Fitting a nanobody to the helical face of an ESAT-6-like protein

The target is an ESAT-6-like protein from Bifidobacterium, and the sequence below may be one domain of it. The binder is a nanobody of 114 residues. Every structure and every outcome here is computed: a structure prediction model judged the interfaces, and nothing was measured in a lab.

Target sequence: MADRISAEAGALRKGQQAVAEARQGIENEIRRVRGEIEQMRAYWSGDAANAYTQMVNAWDEKTTSINNQLNNLEQQLSQTEKEQERNEQEHEQNVSKIASMLS
Starting nanobody: QVQLQESGGGLVQAGGSLRLSCAASGSIRSIDPMGWYRQAPGKQREFVAISFLGLTNEAGSVKGRFTISRDNAKNTVYLQMNSLEPEDTAVYYCNVVSQRQQYWGQGTQVTVSA

Folding the sequences together gives this model.
């Protein structure tokens, strides 16, 4: 029981770390792409510049939505990890109380 | 260096349709914008459509009638032109911006008869 709970907590922690690393990687890639988008702005004028700006705005909205979804997932995993840690602490306290009673 | 080859132009009656293709040689990434411009006799070159990063935008004058699409695996961009009008008569040019350089094709003639 305790070994399986500890293994599950370890698996949740690894999952949380993987999500955080994926989010950071996505943020880095979005920043890189946004920099290239700005460097290419000089090639557009008039209607082309307006079209380019509209497309960049759509890109920004999509990337913001992705970041929000990943942030929400990361928060959900963090809450689940805290619940596992609380349960483990209560289990250890109960075992200690029982051991004291039997001594 | 990037080279662009347009095709698909020709003579069509008003209300008809044409599909233009533009094949690019060289290394083109999805972030590299590809698009279409046109130039009617005596007029300045006019923006028609652009595609990059899986996104597209068509000029207001052709929106709803023209649709740009892109096949990154083939380094090819397309322009589907529907409900053609005589005012769409022009030389259509393919364009790409790659590695801070702008490249143009030789153009393909589209003529819409009344």
């Amino acid at each position: 029981m305790a070994d399986r709970i500890s293994a599950e907590a370890g698996a949740l922690r690894k999952g949380q770390q993987a999500v955080a690393e994926a989010r950071q990687g996505i943020e880095n890639e979005i920043r890189r792409v946004r920099g290239e988008i700005e460097q290419m702005r000089a090639y557009w004028s008039g209607d082309a510049a307006n079209a380019y700006t509209q497309m960049v705005n759509a890109w920004d909205e999509k990337t913001t939505s992705i970041n929000n979804q990943l942030n929400n997932l990361e928060q959900q995993l963090s809450q689940t990890e805290k619940e596992q840690e609380r349960n483990e602490q209560e289990h250890e306290q109960n075992v200690s109380k029982i051991a004291s009673m039997l001594s | 260096q990037v080279q662009l080859q347009e095709s698909g132009g020709g003579l069509v009656q008003a209300g008809g349709s044409l599909r233009l293709s533009c094949a690019a040689s060289g290394s083109i990434r999805s972030i590299d914008p590809m698009g279409w411009y046109r130039q009617a006799p005596g007029k300045q070159r006019e923006f028609v459509a652009i595609s990059f990063l899986g996104l597209t935008n068509e000029a207001g004058s052709v929106k709803g009638r023209f649709t740009i699409s892109r096949d990154n695996a083939k380094n090819t961009v397309y322009l589907q032109m529907n409900s053609l009008e005589p005012e769409d008569t022009a030389v259509y040019y393919c364009n790409v911006v790659s590695q801070r350089q702008q490249y143009w094709g030789q153009g393909t003639q589209v003529t819409v008869s009344a």

Residues are numbered sequentially along each chain shown, not by an antibody scheme.

In its predicted pose, the starting nanobody lies against target helices and the loop residue W44. From CDR1, R29 forms a salt bridge with the target's E36, though the target's R32 is also close, while I31 touches V33 and E36 and P33 rests on M40 and W44. CDR2 supplies most of the greasy contact: I50 meets W44 and M55, F52 meets I37, Y52 and M55, L53 meets W59, and L55 meets M55 and W59. N57 adds a hydrogen bond to the target's Q54. In CDR3, V97 sits among M40, Y43 and W44, R100 hydrogen-bonds to Q39 and, through its backbone, to Y43, and Q102 lies on Y43. The framework residue F47 covers D47, A48 and A51.

Each design below is compared with the parent sequence, meaning the best design so far.

1. What happens when P33F in CDR1, T56A and N57Y in CDR2, and Q101L in CDR3 are made together? Prediction: the design scores far below the parent sequence, which stays in place. The binder's P33 had rested on the target's M40 and W44, and N57 had paired contact with A51 and M55 with a hydrogen bond to Q54. T56 and Q101 made only slight contact. The new pose is too uncertain to read. Tyrosine is much bulkier than asparagine, so crowding at 57 is possible, but four mutations share this result.

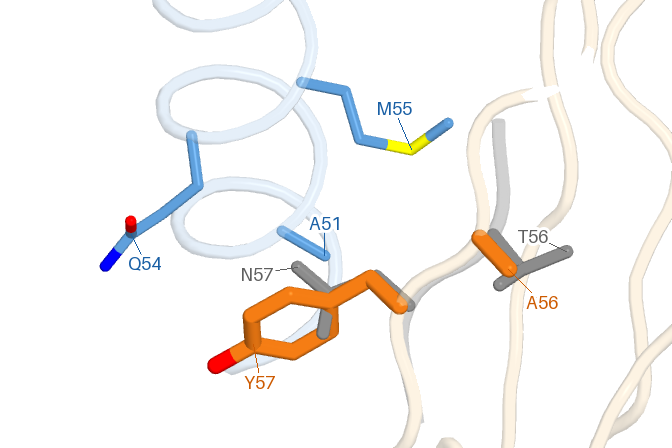
Close-up of N57Y and T56A, with the old side chains in gray, the new ones in orange and the target's A51, Q54 and M55 in blue. These views use one predicted model apiece and draw its polar contacts as dashes; the text counts only contacts that most of the models share.

2. Can a large aromatic ring serve in CDR1, using I31W, with S51N alongside in CDR2? Prediction: this design scores below the parent sequence, which is kept. The binder's I31 touched the target's V33 and E36; W31 keeps E36, gives up V33 and reaches M40 instead. Residue 51 grazes M55 before and after. Tryptophan's size may suit this spot poorly, though S51N could also contribute.

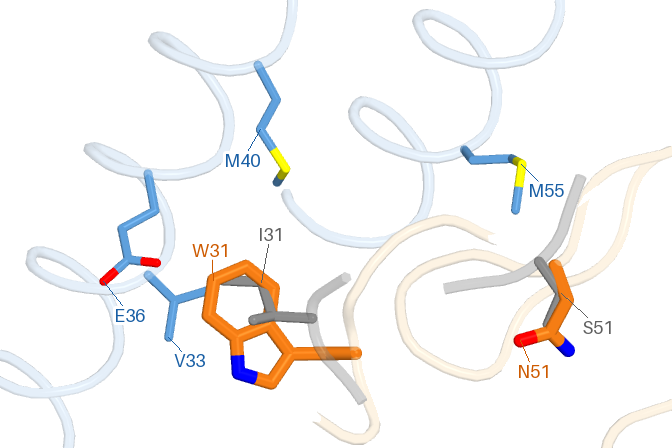
Close-up of I31W and S51N beside the target's V33, E36, M40 and M55.

3. How does the interface respond to L55P in CDR2 and R100K in CDR3? Prediction: far below the parent sequence, so neither mutation is carried forward. L55 had covered the target's M55 and W59, while R100 had bonded to Q39 and, by its backbone, to Y43. The model gives no dependable pose for the replacements. Proline is smaller than leucine and stiffens the chain, which may harm the loop; the pair was not separated.

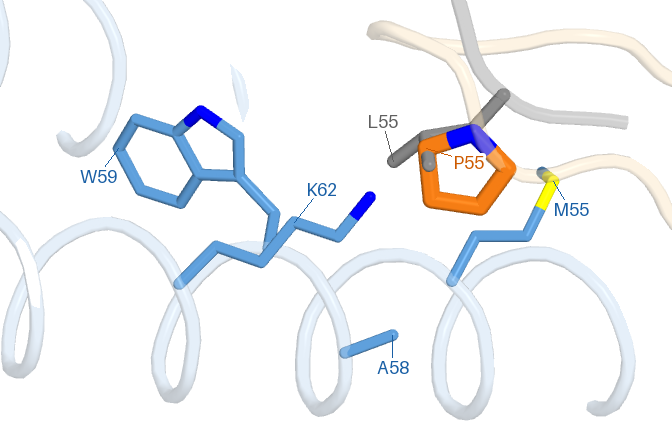
Close-up of L55P near the target's M55, A58, W59 and K62.

4. Does CDR1 need its charge at position 29, if R29T is made together with S51N in CDR2? Prediction: the pair scores below the parent sequence, which remains unchanged. R29 had held a salt bridge to the target's E36, and T29 has no lasting contact with the target. N51 still only skims M55. Threonine is uncharged and cannot replace the salt bridge, a likely part of the loss, but S51N is present here too.

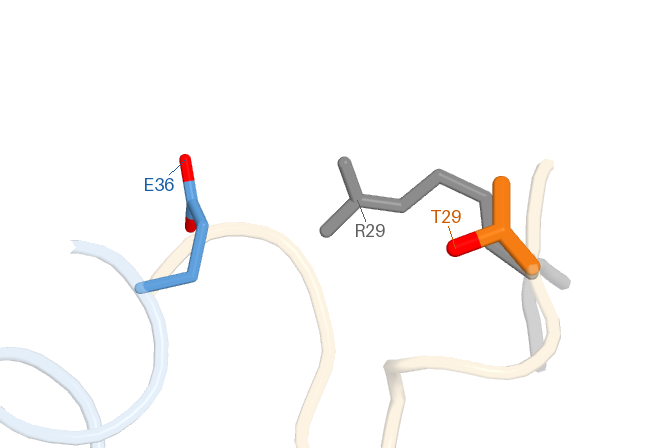
Close-up of R29T facing the target's E36.

5. What if CDR1 is trimmed by I31V while CDR2 gains a ring by L55Y? Prediction: the design scores about level with the parent sequence, and the parent is kept. V31 still touches the target's V33 but no longer E36. Y55 holds M55 and W59 and adds A58, while the unchanged F52 gains M40. Small losses and gains may offset each other, since both new side chains can still make nonpolar contact.

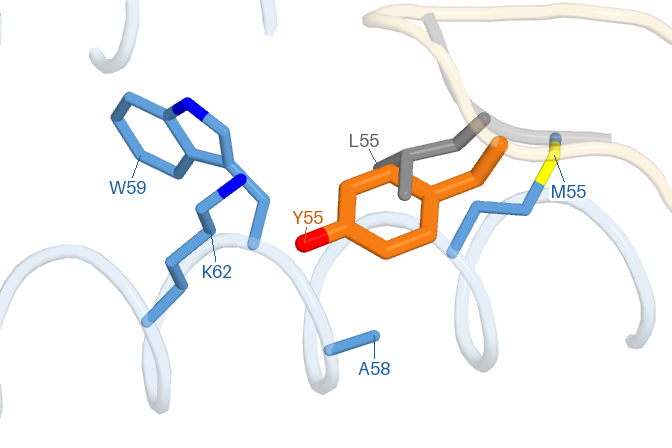
Close-up of L55Y against the target's M55, A58, W59 and K62.

6. Would a still larger ring work in CDR2, with L55W, when N95Q is added in CDR3? Prediction: it scores below the parent sequence, and the two mutations are dropped. The binder's L55 had lain on the target's M55 and W59; N95 had only brushed W44. Neither new side chain is placed reliably. Tryptophan may simply be too large for the site, although N95Q clouds the comparison.

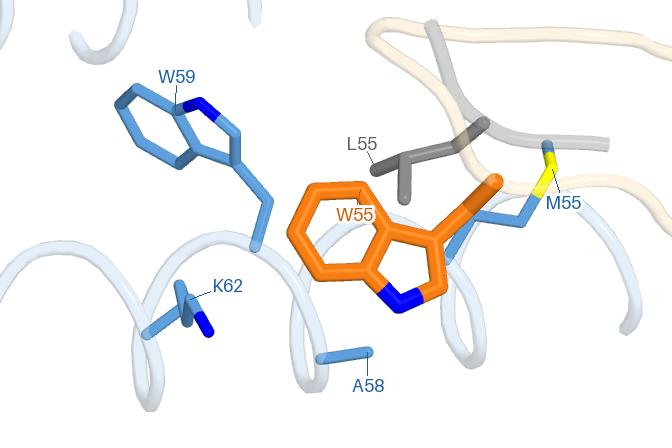
Close-up of L55W near the target's M55, A58, W59 and K62.

7. Can the middle of CDR2 take a charge, with F52R next to L53M? Prediction: far below the parent sequence, which carries on unchanged. F52 had filled a place beside the target's I37, Y52 and M55, and L53 had touched W59. No trustworthy new contacts emerge. Putting a positive charge among largely nonpolar neighbors is a probable cost, though L53M changed at the same time.

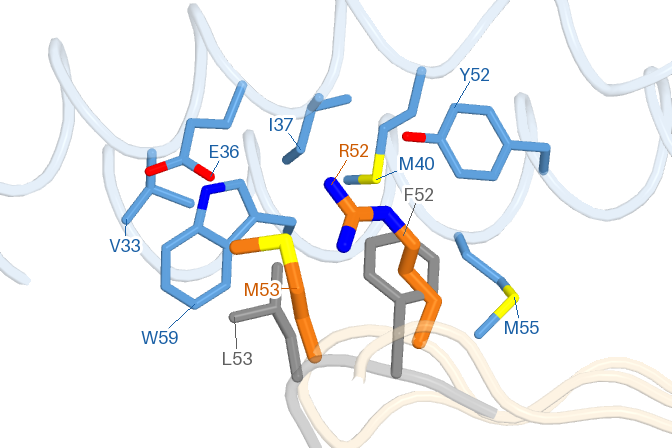
Close-up of F52R and L53M, laid onto the earlier design's pose, with the target's V33, E36, I37, M40, Y52, M55 and W59.

8. What do P33F in CDR1, N57D in CDR2, and V97L and Q102H in CDR3 do as a set? Prediction: the set scores far below the parent sequence, so none of it is retained. The binder's P33 and V97 had both met the target's M40 and W44, with V97 also on Y43. N57 had bonded to Q54, and Q102 had lain on Y43. The replacements have no settled pose. Phenylalanine's extra bulk at 33 may be one problem, but the contacts cannot divide the blame.

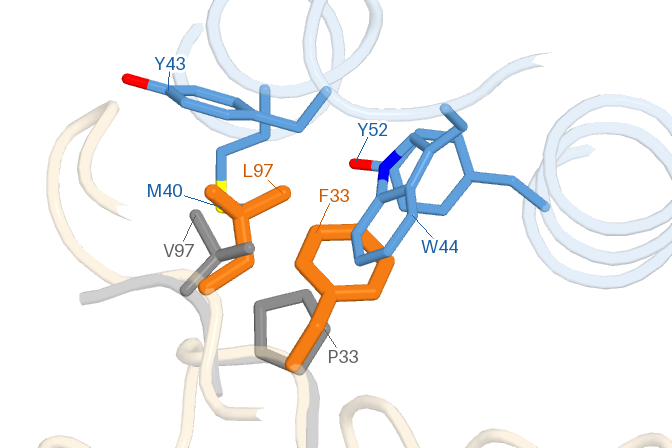
Close-up of P33F and V97L, laid onto the earlier design's pose, with the target's M40, Y43, W44 and Y52.

9. How does the nanobody fare with R29M in CDR1, F52W and N57G in CDR2, and R100N in CDR3? Prediction: below the parent sequence, which holds its place. Four anchors change at once: the R29 salt bridge to the target's E36, the F52 contacts with I37, Y52 and M55, the N57 hydrogen bond to Q54, and the R100 bonds to Q39 and Y43. The new arrangement is not predicted with confidence. Glycine has no side chain to renew the bond to Q54, one plausible loss among several.

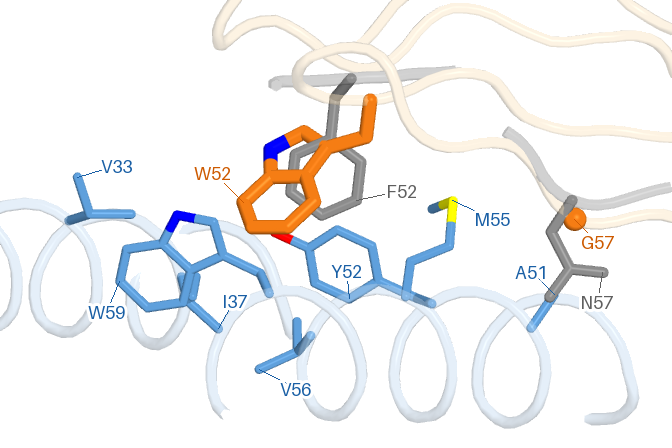
Close-up of F52W and N57G with the target's V33, I37, A51, Y52, M55, V56 and W59.

10. Are tyrosines welcome at two nonpolar positions, P33Y in CDR1 and F52Y in CDR2? Prediction: the design scores far below the parent sequence, and both mutations are left behind. P33 had sat on the target's M40 and W44, and F52 on I37, Y52 and M55. The model settles on no clear pose for either tyrosine. Each brings a polar hydroxyl to a mostly greasy area, a possible penalty, but the two effects cannot be told apart.

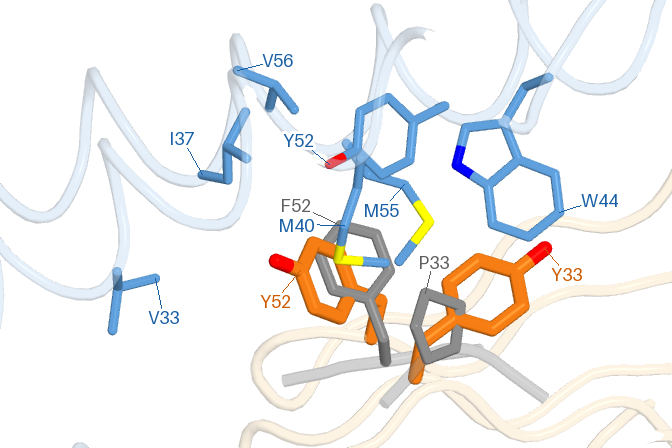
Close-up of F52Y and P33Y around the target's V33, I37, M40, W44, Y52, M55 and V56.

11. What follows from S51D, F52E and N57Y in CDR2 with R100M in CDR3? Prediction: far below the parent sequence, which is not replaced. F52 had offered a nonpolar ring to the target's I37, Y52 and M55; N57 and R100 had supplied hydrogen bonds, and S51 had made slight contact with M55. The new contacts cannot be read with confidence. A negative charge at 52 is a poor chemical match for I37 and M55, so it probably contributes, along with its companions.

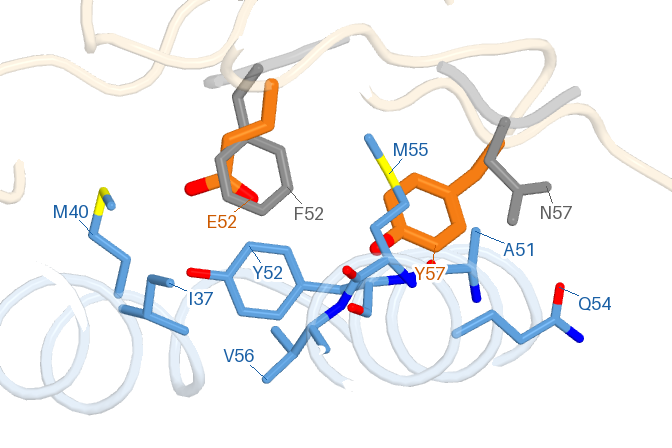
Close-up of F52E and N57Y, laid onto the earlier design's pose, with the target's I37, M40, A51, Y52, Q54, M55 and V56.

12. Do gentler swaps hold up when R29K, F52N, L55I and R100N are combined across the three CDRs? Prediction: this design scores far below the parent sequence, and nothing is carried forward. R29K keeps the positive charge that faced the target's E36, and L55I stays nonpolar near M55 and W59. F52N, however, puts a polar group where a ring had met I37, Y52 and M55. That mismatch is a reasonable suspect, but the uncertain pose leaves it unproven.

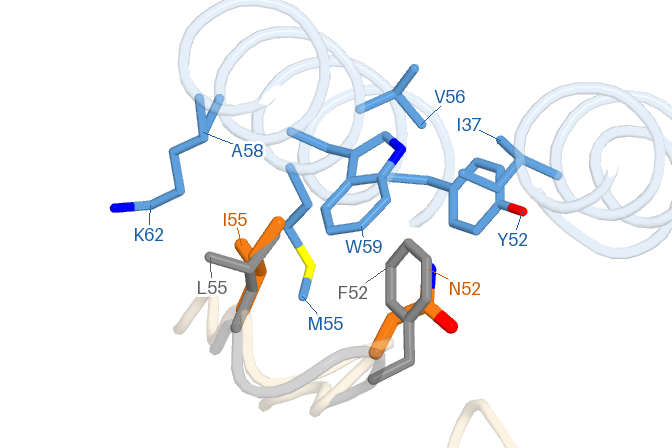
Close-up of F52N and L55I, laid onto the earlier design's pose, with the target's I37, Y52, M55, V56, A58, W59 and K62.

13. Is the long side chain of R100 needed, if I31L in CDR1 joins R100T in CDR3? Prediction: about level with the parent sequence, which is kept. L31 stays on the target's V33 but leaves E36. T100 loses the bond to Q39 yet keeps its backbone hydrogen bond to Y43, and F52 gains M40. The surviving backbone bond may help explain why so little changes.

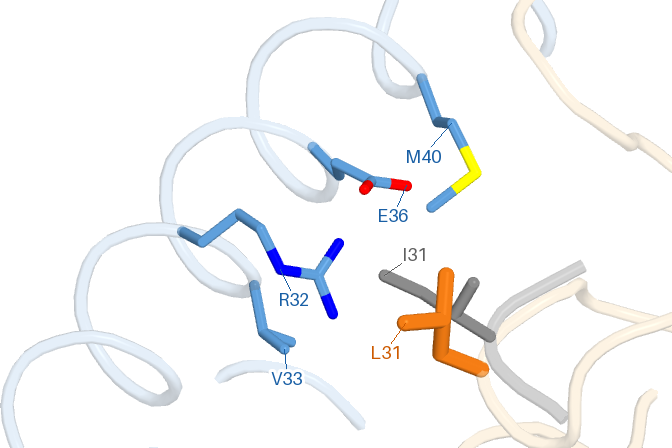
Close-up of I31L among the target's R32, V33, E36 and M40.

14. What becomes of the interface with S51H and N57D in CDR2 and V97Y and R100T in CDR3? Prediction: the design scores far below the parent sequence, which remains the reference. V97 had nestled against the target's M40, Y43 and W44, N57 had bonded to Q54, and S51 had lightly touched M55. The new pose is unreliable. Tyrosine is far larger than valine, so V97Y may crowd the site, though it was never tried alone.

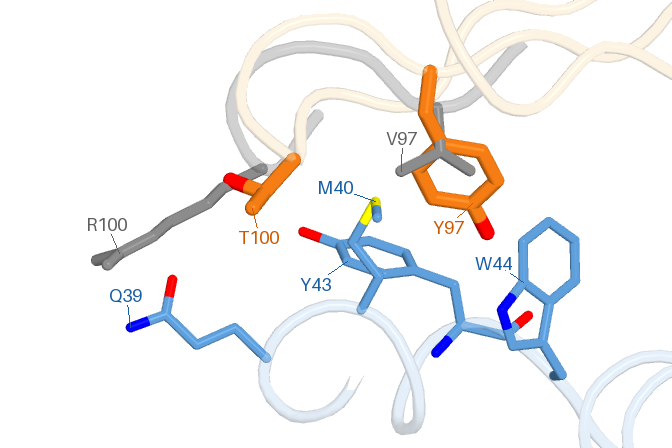
Close-up of V97Y and R100T, laid onto the earlier design's pose, with the target's Q39, M40, Y43 and W44.

15. Can CDR2 trade one ring for another, with F52M and L55Y together? Prediction: the pair scores above the parent sequence and becomes the new parent, so M52 and Y55 carry forward. M52 keeps all three of F52's target contacts, I37, Y52 and M55. Y55 stays on M55 and W59 and adds A58, and I31 gains M40. There are losses too: N57 leaves M55, and R100 gives up its bond to Q39. Methionine's flexible, nonpolar side chain may suit this patch, but the gain belongs to the pair.

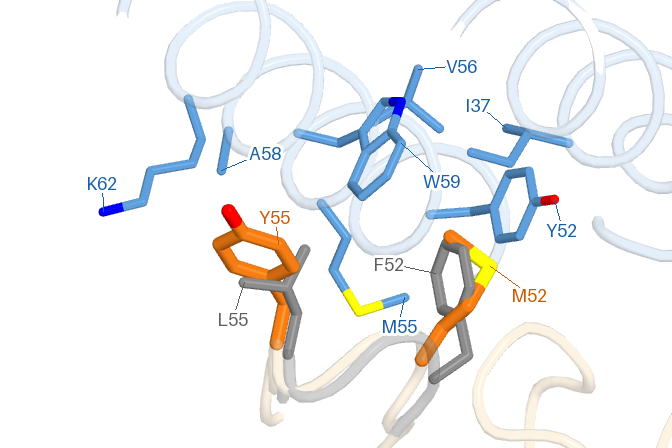
Close-up of F52M and L55Y with the target's I37, Y52, M55, V56, A58, W59 and K62.

16. What if I31V and D32N in CDR1 meet Y55L in CDR2 and Q102K in CDR3? Prediction: this design scores above the parent sequence, and all four mutations carry forward, with M52 retained. V31 narrows to the target's E36, and N32 makes slight contact with M40. L55, the starting residue restored, still covers M55, A58 and W59. K102's side chain hydrogen-bonds to the backbone of Y43 and also meets W44, while L53 gains V33. The new lysine bond may help, but no mutation was tested separately.

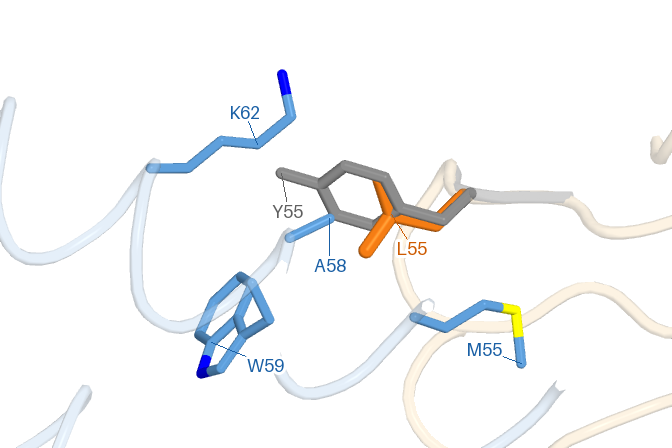
Close-up of Y55L on the target's M55, A58, W59 and K62.

17. How does the new parent respond to V31I, M52F and K102Q, which restore starting residues, plus Q101T in CDR3? Prediction: far below the parent sequence, which stands. Some contacts grow: I31 adds the target's V33, F52 adds M40, and R100 regains its bond to Q39. Others vanish: R29's salt bridge to E36, P33's contact with Y52, and the K102 side-chain bond to Y43. T101, like Q101, only grazes Y43. Losing an opposite-charge pair may weigh heavily, but the contacts do not settle the cause.

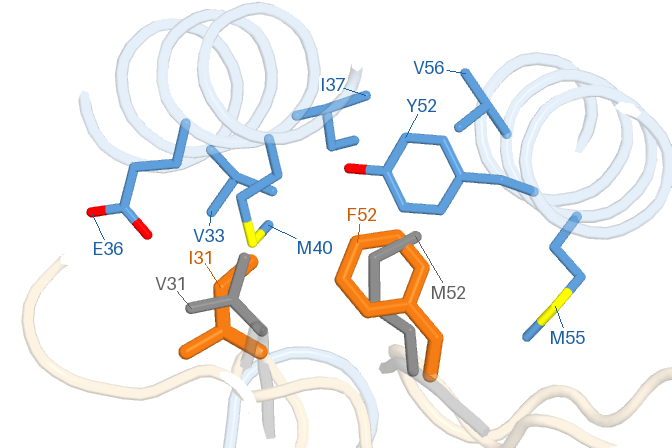
Close-up of M52F and V31I with the target's V33, E36, I37, M40, Y52, M55 and V56.

18. Does a branched side chain work in CDR2, with M52I, when V31I is made in CDR1? Prediction: the design scores below the parent sequence, so V31 and M52 stay. I31 recovers the target's V33 while keeping E36. I52 still touches Y52 and M55 but loses I37, and P33 loses Y52. Isoleucine is shorter than methionine, which may explain the lost reach, though V31I came with it.

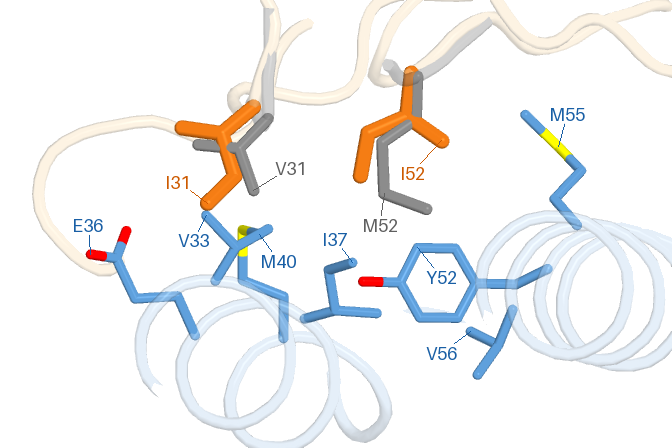
Close-up of M52I and V31I with the target's V33, E36, I37, M40, Y52, M55 and V56.

The best design overall is therefore the one from the sixteenth trial. It differs from the start by I31V, D32N, F52M and Q102K, and it scores far above it, with a predicted interface of moderate confidence.

Final nanobody: QVQLQESGGGLVQAGGSLRLSCAASGSIRSVNPMGWYRQAPGKQREFVAISMLGLTNEAGSVKGRFTISRDNAKNTVYLQMNSLEPEDTAVYYCNVVSQRQKYWGQGTQVTVSA

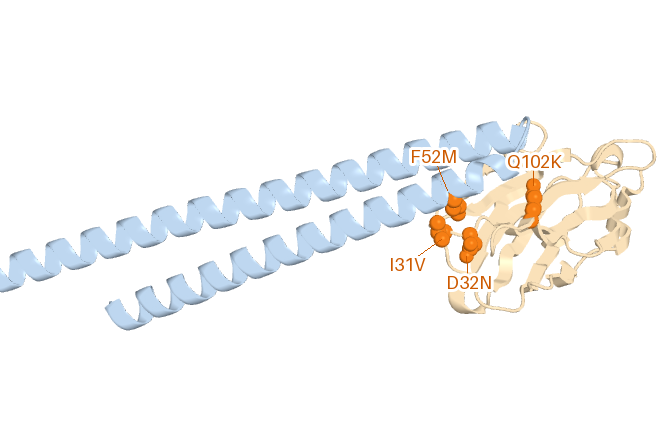
The whole final complex, with the target in pale blue, the binder in pale orange and the side chains that differ from the start as orange spheres.

What does this target want from a binder? The predictions favor a nonpolar CDR2 core. At 52, methionine beside the target's I37, Y52 and M55 does best; every design with a charged or polar replacement there loses, as do those with tryptophan or isoleucine, always with other mutations present. At 55, leucine serves well over M55, A58 and W59, and tyrosine is tolerated, while designs with proline, tryptophan or isoleucine fall short. L53 and I50 complete this surface and are best left nonpolar.

Around that core, the predictions favor keeping R29 opposite E36, the compact P33 and V97 near M40 and W44, and N57 for its bond to Q54. Every design that replaces one of these scores lower, though never by a single mutation. Position 31 accepts small nonpolar side chains, with valine in the best design. Position 102 favors lysine, which can bond to Y43's backbone and touch W44. The side-chain bond from R100 to Q39 seems dispensable, since the best design lacks it. The things to avoid are bulky rings at 33, charge at 52, and many simultaneous changes to residues that already hold the target.